User: The target is a DUF2147 domain-containing protein from Hyphomicrobiales.

Target sequence: MIRRVFGAALAAGLMTASMAAAASPDGKWLTESGKTQVQIAPCGSNYCGTIVWQKTPSNDVKNPDAAKRSRPLVGTEMLSDLSADGDNAWKGKLYNFENGKTYTGKMELTDANTLKLSGCIMGGVICKSQTWRRTK

Starting nanobody, numbered sequentially along the chain: QLQLVESGGGLVQAGGSMRLSCAASGTFIIFAMGWHRQAPGKQRELVARIGVVFTYYDDSVKGRFTISRDNTKNTVYLQMNSLKVEDTAVYYCAARVVNPGPNGDIEEYWGQGTQVTVSS

The two are predicted to dock like this:
């Protein structure tokens, strides 16, 4: 004779859906040639990329506006308005300072530290690509 | 240090126009200048930015707002036309420099803000 097991508290099991954090292009990236670092960061709801370092500092000598040709390339946005275009992919504008031309820019994270950058013509039909590596 | 001085805010009726100005002083090379806004209870959002190659506008202001820069005075302007009650916010001038430290980094400097109030 003696009663009473005092009960386990019913913990309602909260099913926490863990959403894996999507990889972000935010950060610093070294271009394929190793000569330029680009910082990618939000610009409004999109991404932009700014040249923050060059191995050999140089000016924007190919800029179509002659008044801008003596300006240093460091500080120039070379990626602009990159909006989401599928999973881990973005599309916007790319300025190529080597020829002064603006292309359709495409950007894809192939892994957390590897970024495929493409400059495209003919509405995105013909593209040339580079692989950029995250530096920090 | 980089200082930003804003002017031009105030009260305006819906459909009206207003021009904001922001002058930068200091020794840094400024590669972009722009305007952000913060409505009550909202996060600060980029409205417009003028860089060397590209100019950005938020979709909500395209066709109504125009950003421009006077290269000789390090001054940026925001011409705001066809103003709506939804444009009511504190408007902050921002300037972007590349920090010359060992890794290079973008540093953003801010004005104190100017109130824009659009009445219906």
């Amino acid at each position: 004779m003696i009663r009473r097991v005092f009960g386990a508290a019913l913990a309602a099991g909260l099913m926490t859906a863990s959403m894996a954090a999507a990889a972000s292009p935010d950060g610093k990236w070294l271009t394929e040639s190793g000569k330029t670092q680009v910082q990618i960061a939000p610009c409004g709801s999109n991404y932009c990329g700014t040249i923050v370092w060059q191995k050999t500092p140089s000016n924007d000598v190919k800029n179509p506006d002659a008044a801008k040709r003596s300006r240093p390339l460091v500080g120039t946005e070379m990626l602009s308005d990159l909006s989401a275009d599928g999973d881990n992919a973005w599309k916007g504008k790319l300025y190529n300072f080597e020829n002064g031309k603006t292309y359709t820019g495409k950007m894809e994270l192939t892994d957390a530290n590897t970024l495929k950058l493409s400059g495209c013509i003919m509405g995105g039909v013909i593209c040339k690509s580079q692989t950029w590596r995250r530096t920090k | 240090q980089l200082q930003l001085v804003e002017s031009g805010g105030g009260l305006v009726q819906a459909g009206g126009s207003m021009r904001l100005s922001c002058a930068a002083s200091g020794t840094f090379i400024i590669f972009a200048m722009g305007w952000h806004r913060q409505a009550p209870g909202k996060q600060r959002e980029l409205v417009a930015r003028i860089g060397v190659v590209f100019t950005y506008y938020d979709d909500s202001v395209k066709g109504r707002f125009t950003i421009s820069r006077d290269n000789t005075k390090n001054t940026v302007y925001l011409q705001m036309n066809s103003l709506k009650v939804e444009d009511t916010a504190v408007y902050y001038c921002a300037a972007r420099v590349v920090n010359p430290g060992p890794n290079g980094d973008i540093e953003e400097y801010w004005g104190q803000g100017t109130q824009v109030t659009v009445s219906s």

Model: All structures and outcomes here are computed predictions, with no experimental measurement behind them.

User: With the starting nanobody as the template, what does F54M in CDR2 do?

Model: It is predicted to be very harmful. The binder's F54 lies against target E77, M78, S80, K93, Y95 and T102, and the mutant has no reliable modelled placement. Methionine is also hydrophobic, but its thin, flexible chain probably cannot cover this patch as a flat ring does.

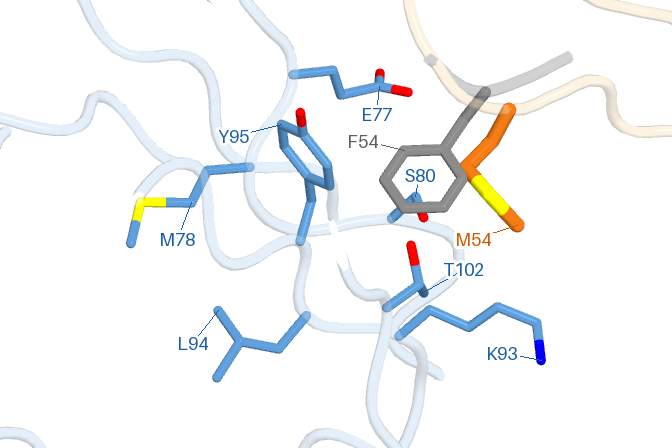
F54M near target M78, K93 and Y95, with the old side chain gray, the new one orange and target residues blue. These views use one predicted model apiece and draw its polar contacts as dashes; the text goes by what most predictions agree on, which may be fewer bonds.

User: What about R49V, also in CDR2?

Model: The predicted effect is strongly negative. The binder's R49 forms a salt bridge with target E77, which a short, uncharged valine cannot make. Losing that pairing may be why no dependable complex emerges.

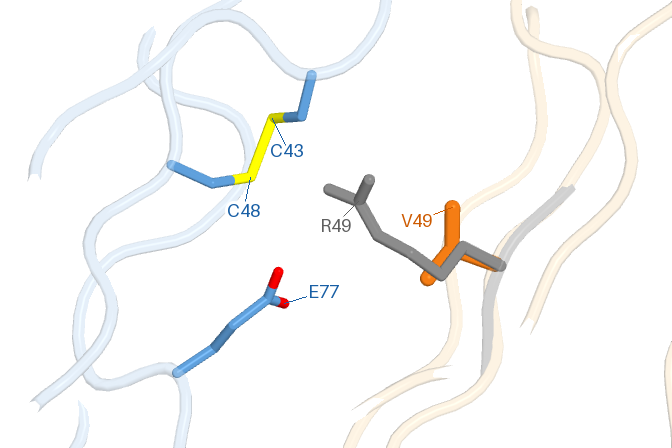
R49V laid onto the template's pose, near target C43, C48 and E77.

User: And V52E in the binder's CDR2?

Model: This change is predicted to be highly deleterious. Binder V52 rests against target R71 and makes a backbone hydrogen bond to target K68. Glutamate might seem suited to those positive neighbours, yet the mutant's placement is uncertain. The site may need a compact nonpolar group more than a complementary charge.

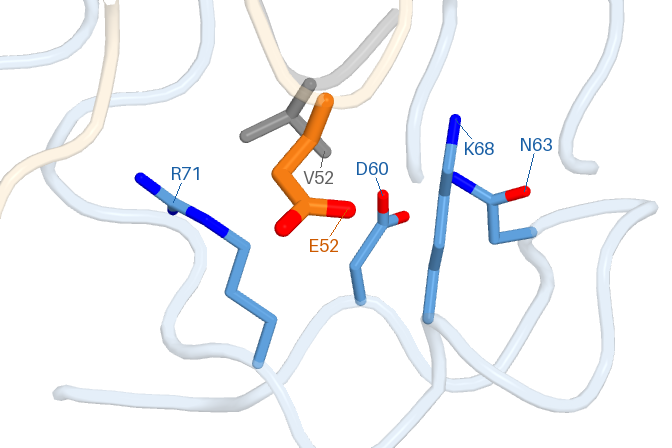
Binder V52E overlaid on the template's pose, beside target K68 and R71.

User: How does V53T in CDR2 fare together with I106D in CDR3?

Model: The pair is predicted to be harmful. Binder V53 contacts target Y95, while binder I106 sits against target Q39, T50 and V52. Both changes put polar groups where hydrocarbon meets the target, which may explain the lack of a convincing pose, but their effects cannot be separated.

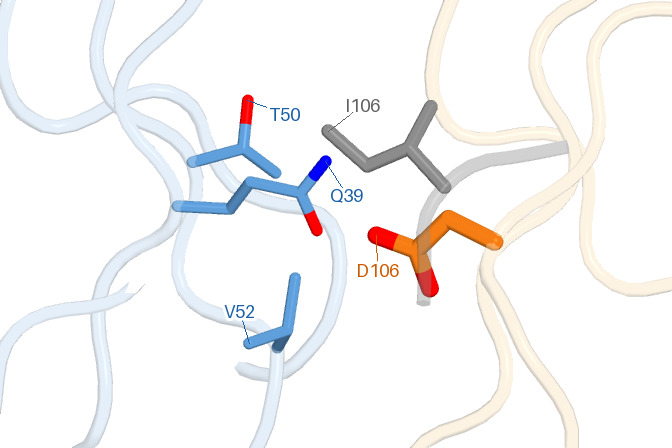
I106D placed on the template's pose, with target Q39, T50 and V52.

User: What happens with G104Q in CDR3?

Model: It has a large negative predicted effect. The binder's G104 hydrogen-bonds through its backbone to target K28, and with glutamine no clear binding arrangement is found. Glycine takes little room and permits unusual backbone angles, either of which could matter here.

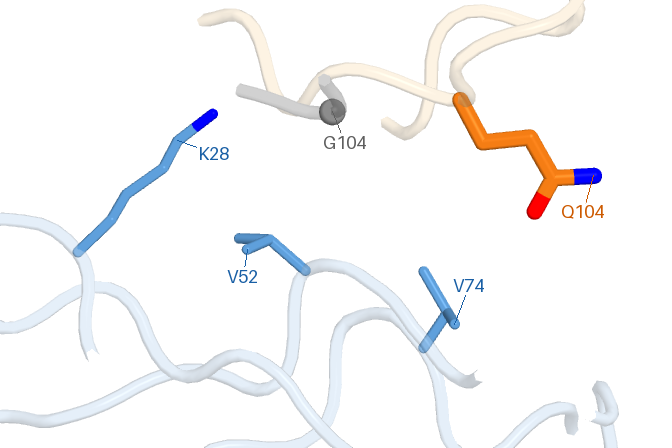
G104Q superimposed on the template's pose, near target K28, V52 and V74.

User: What does F31L do in CDR1?

Model: It is predicted to be strongly deleterious. The ring of binder F31 lies on target T50 and G75, whereas the leucine mutant cannot be placed with confidence. Glycine leaves the target backbone accessible, and a flat ring plausibly fits there better than a branched chain.

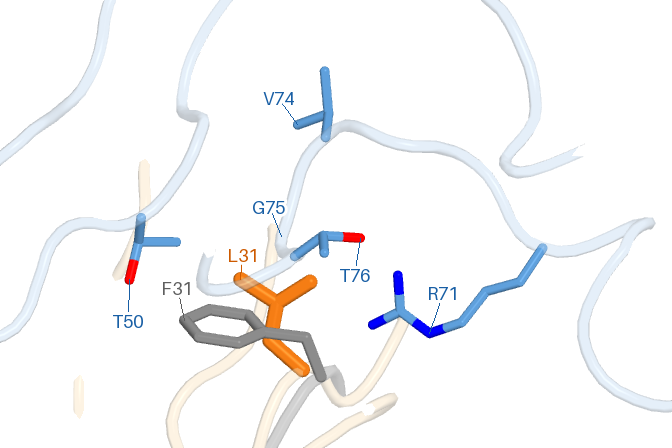
F31L laid onto the template's pose, near target T50, V74 and G75.

User: Suppose F54Q and G104W come together.

Model: That mutant is predicted to be very harmful to binding, and its pose is unresolved. It removes the binder's ring from the patch around target Y95 and puts a bulky side chain on the residue that bonds to target K28. Either change could be responsible.

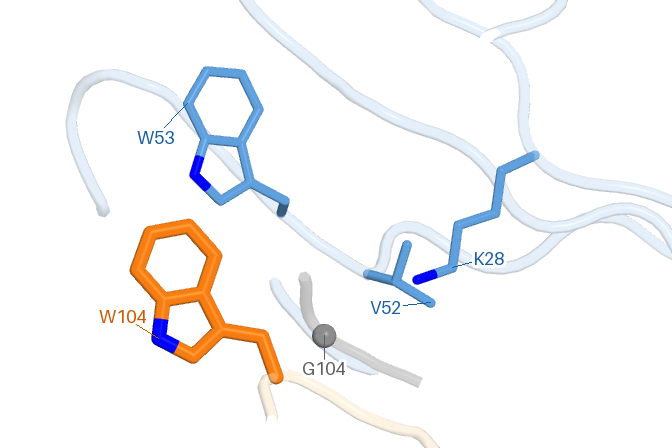
G104W overlaid on the template's pose, with target K28, V52 and W53.

User: What about F31Y?

Model: This is predicted to be helpful, and the mutant becomes the template. Binder Y31 keeps the ring's contacts with target T50 and G75, and elsewhere binder I106 gains a backbone hydrogen bond to target Q39. The contrast with leucine suggests that aromatic shape matters. The added hydroxyl has no evident partner, so the local contacts do not explain the gain.

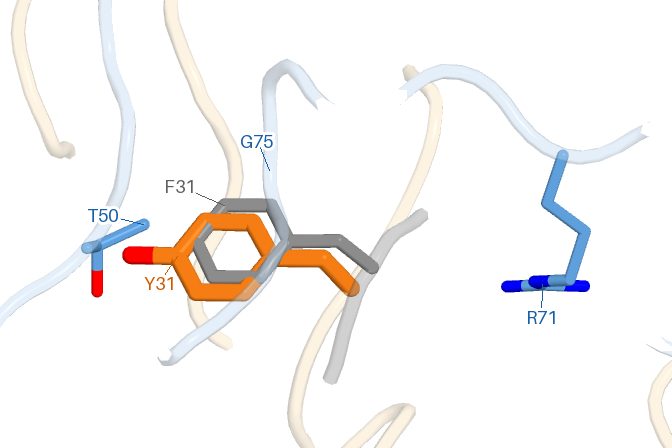
F31Y beside target T50, R71 and G75.

User: On the Y31 template, what do F54D and G104F do?

Model: Their predicted effect is strongly negative, with no trustworthy pose. Aspartate replaces the binder's ring with a negative charge near target E77, while phenylalanine may crowd the backbone contact with target K28. Neither explanation is tested in isolation.

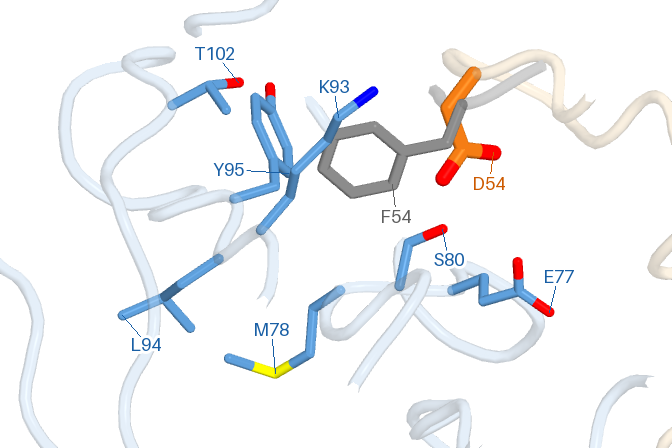
F54D placed on the template's pose, among target E77, M78, K93 and Y95.

User: And N103L in CDR3?

Model: It is predicted to be highly deleterious. Binder N103 makes a backbone hydrogen bond to target K28, and the mutant has no well-defined placement. Leucine retains the same backbone atoms, so that contact alone does not explain the result. Asparagine may help this loop turn.

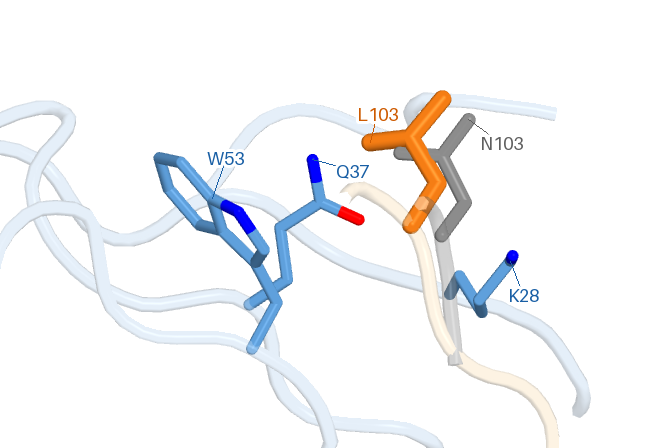
N103L near target K28, Q37 and W53.

User: How does the binder's V52E behave with Y31 present?

Model: Again it is predicted to be very harmful. The template's valine contacts target K68 and R71, and glutamate once more leaves the complex uncertain. Nearby positive charges seem insufficient to make an acid fit on either template.

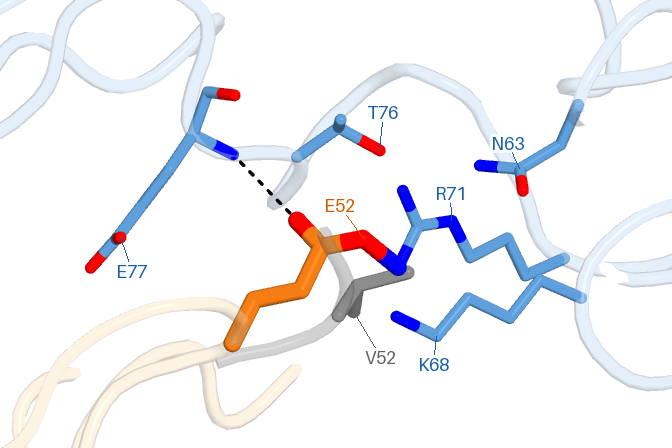
Binder V52E with target K68, R71 and E77.

User: What about P102N with D105E, both in CDR3?

Model: The predicted effect is negative. Binder P102 only grazes target W53, and N102 makes no lasting contact. Binder D105 brushes target K28 and Q39, while the longer E105 forms a salt bridge with that lysine.

Elsewhere, binder G104 loses its hydrogen bond to target K28, binder R96 loses its bond to the backbone of target P42, and binder Y56 leaves target D81. Binder R69 also approaches the like-charged target R71. These costs appear to outweigh the new salt bridge, though either change could cause them.

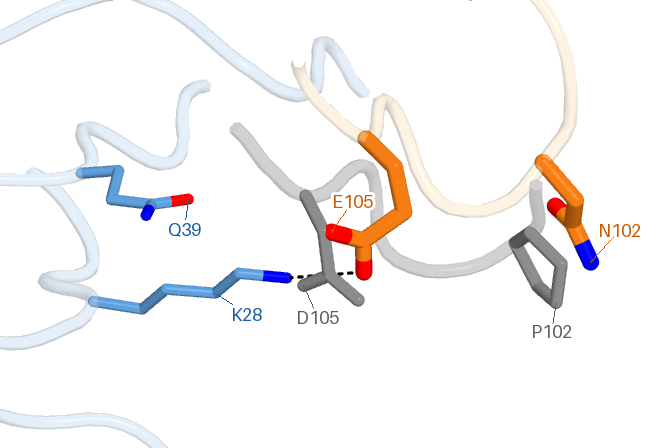
D105E and P102N, shown with target K28 and Q39.

User: What does R49K do?

Model: It is predicted to be harmful, though less so than valine was on the earlier template. Lysine keeps the salt bridge with target E77, but the hydrogen bonds from binder R96 to target P42 and from binder I106 to target Q39 disappear, and binder R69 nears target R71. Charge seems to do part of the job, with arginine's reach and shape perhaps setting the alignment.

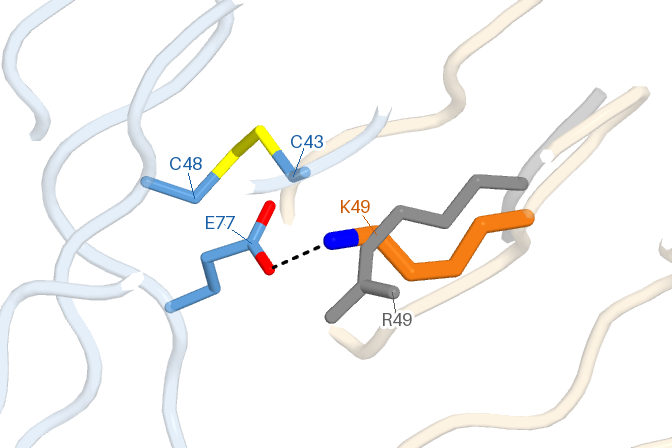
R49K beside target C43, C48 and E77.

User: And F54V?

Model: This change is predicted to be strongly deleterious. Valine is probably too small to span the target surface that the binder's ring covers, including M78, K93 and Y95, and no reliable pose results. As with methionine, hydrophobicity alone appears insufficient.

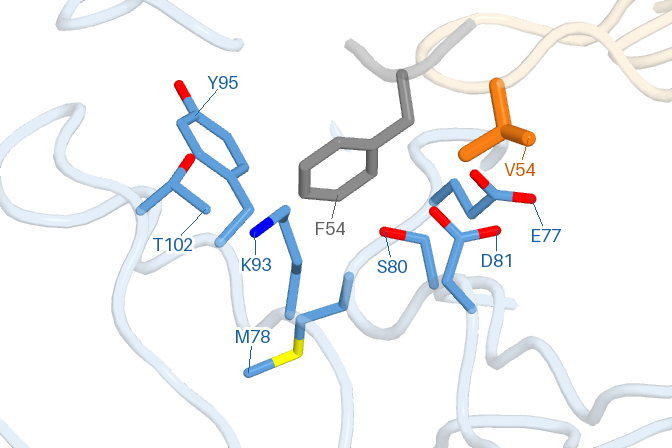
F54V among target M78, S80, K93 and Y95.

User: What happens with Y56S in CDR2?

Model: It is predicted to be beneficial, so S56 joins Y31 in the template. Where the binder's tyrosine leans on target D81, serine hydrogen-bonds to it, and a small hydroxyl donor may suit that carboxylate better than a large ring.

Binder Y31 also moves its contact from target T50 to V74, whose backbone it now hydrogen-bonds. The gain comes despite binder I106 losing touch with target V52 and binder R69 approaching target R71.

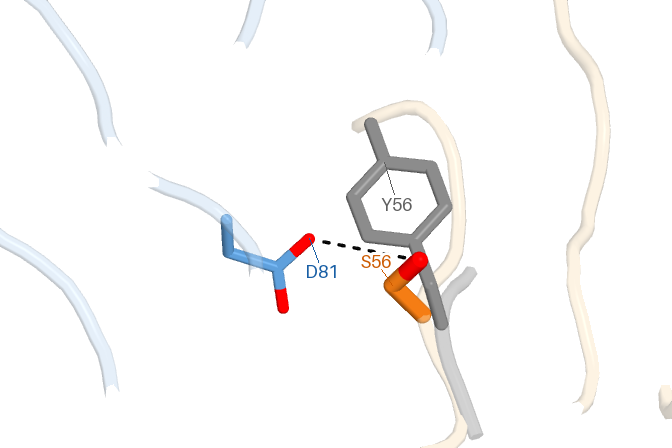
Y56S next to target D81.

User: How do R49Y and G104A fare on that template?

Model: Together they have a large negative predicted effect. Binder Y49 still touches target E77, but lacks arginine's salt bridge and its contact with target C43. Binder A104 only skims target K28 and V52, without glycine's backbone hydrogen bond. Binder Y31 shifts from target V74 back to T50.

New contacts, from binder L46 to target C43 and from binder V52 to target E77, apparently do not compensate. How much each change contributes is unknown.

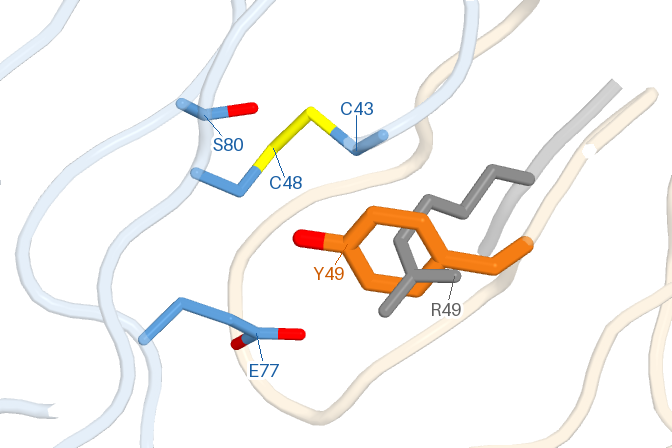
R49Y with target C43, C48, E77 and S80.

User: What about I30V in CDR1 with D105Y in CDR3?

Model: The predicted effect is positive, and both changes enter the template. Binder I30 has only a glancing contact with target R71, and V30 has no persistent one. Binder D105, which forms a salt bridge with target K28 in the outgoing template, gives way to a tyrosine that just brushes target Q39 and V52. These contacts do not account for the improvement, and neither change can be credited alone.

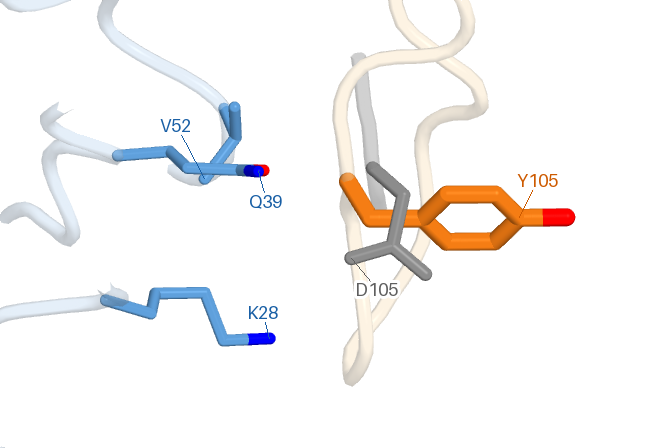
D105Y near target K28, Q39 and V52.

User: And Y31Q with S56E?

Model: The combination is predicted to be very harmful, leaving no credible pose. Glutamine removes the binder's ring from target V74 and G75, while glutamate replaces the hydrogen-bond partner of target D81 with a like charge. Lost packing, repulsion or both could be the cause.

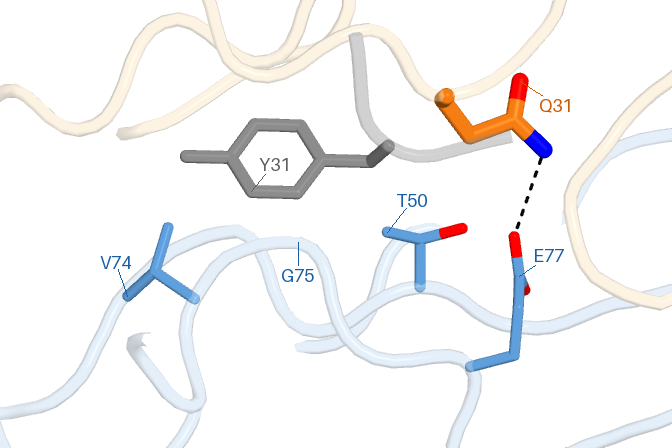
Y31Q beside target T50, V74, G75 and E77.

User: Which design comes out best overall?

Model: It is the template carrying I30V, F31Y, Y56S and D105Y. Its predicted interface is confident and ranks far above that of the starting nanobody.

Its sequence is: QLQLVESGGGLVQAGGSMRLSCAASGTFIVYAMGWHRQAPGKQRELVARIGVVFTSYDDSVKGRFTISRDNTKNTVYLQMNSLKVEDTAVYYCAARVVNPGPNGYIEEYWGQGTQVTVSS

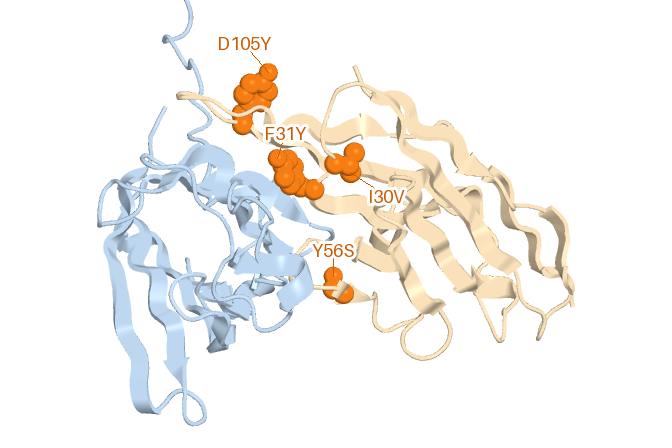
The whole final complex, with the target pale blue, the binder pale orange and side chains that differ from the start as orange spheres.

User: What does this target want from a binder?

Model: In CDR2, the predictions favor an aromatic F54 on the target patch around K93, L94 and Y95, and R49 paired with target E77, where even lysine falls short. They also favor a compact binder V52 beside target K68 and R71, and a small hydrogen-bond donor, S56, facing target D81. In CDR1, they favor a ring at position 31, preferably tyrosine, over target V74 and G75.

In CDR3, they favor keeping N103 and G104 near target K28. The best design also keeps binder I106 against target Q39 and T50, binder V98 against target V52 and V74, and binder R96 bonded to the backbone of target P42, although none of these is changed on its own. The binder's V30 and Y105 are supported only as a pair.

The predictions argue against removing the binder's rings at 31 or 54, dropping the charge at 49, placing glutamate at 52 or adding bulk at 104. They also favor judging the interface as a whole, since a mutant can gain a salt bridge to target K28 and rank lower, or give one up and rank higher.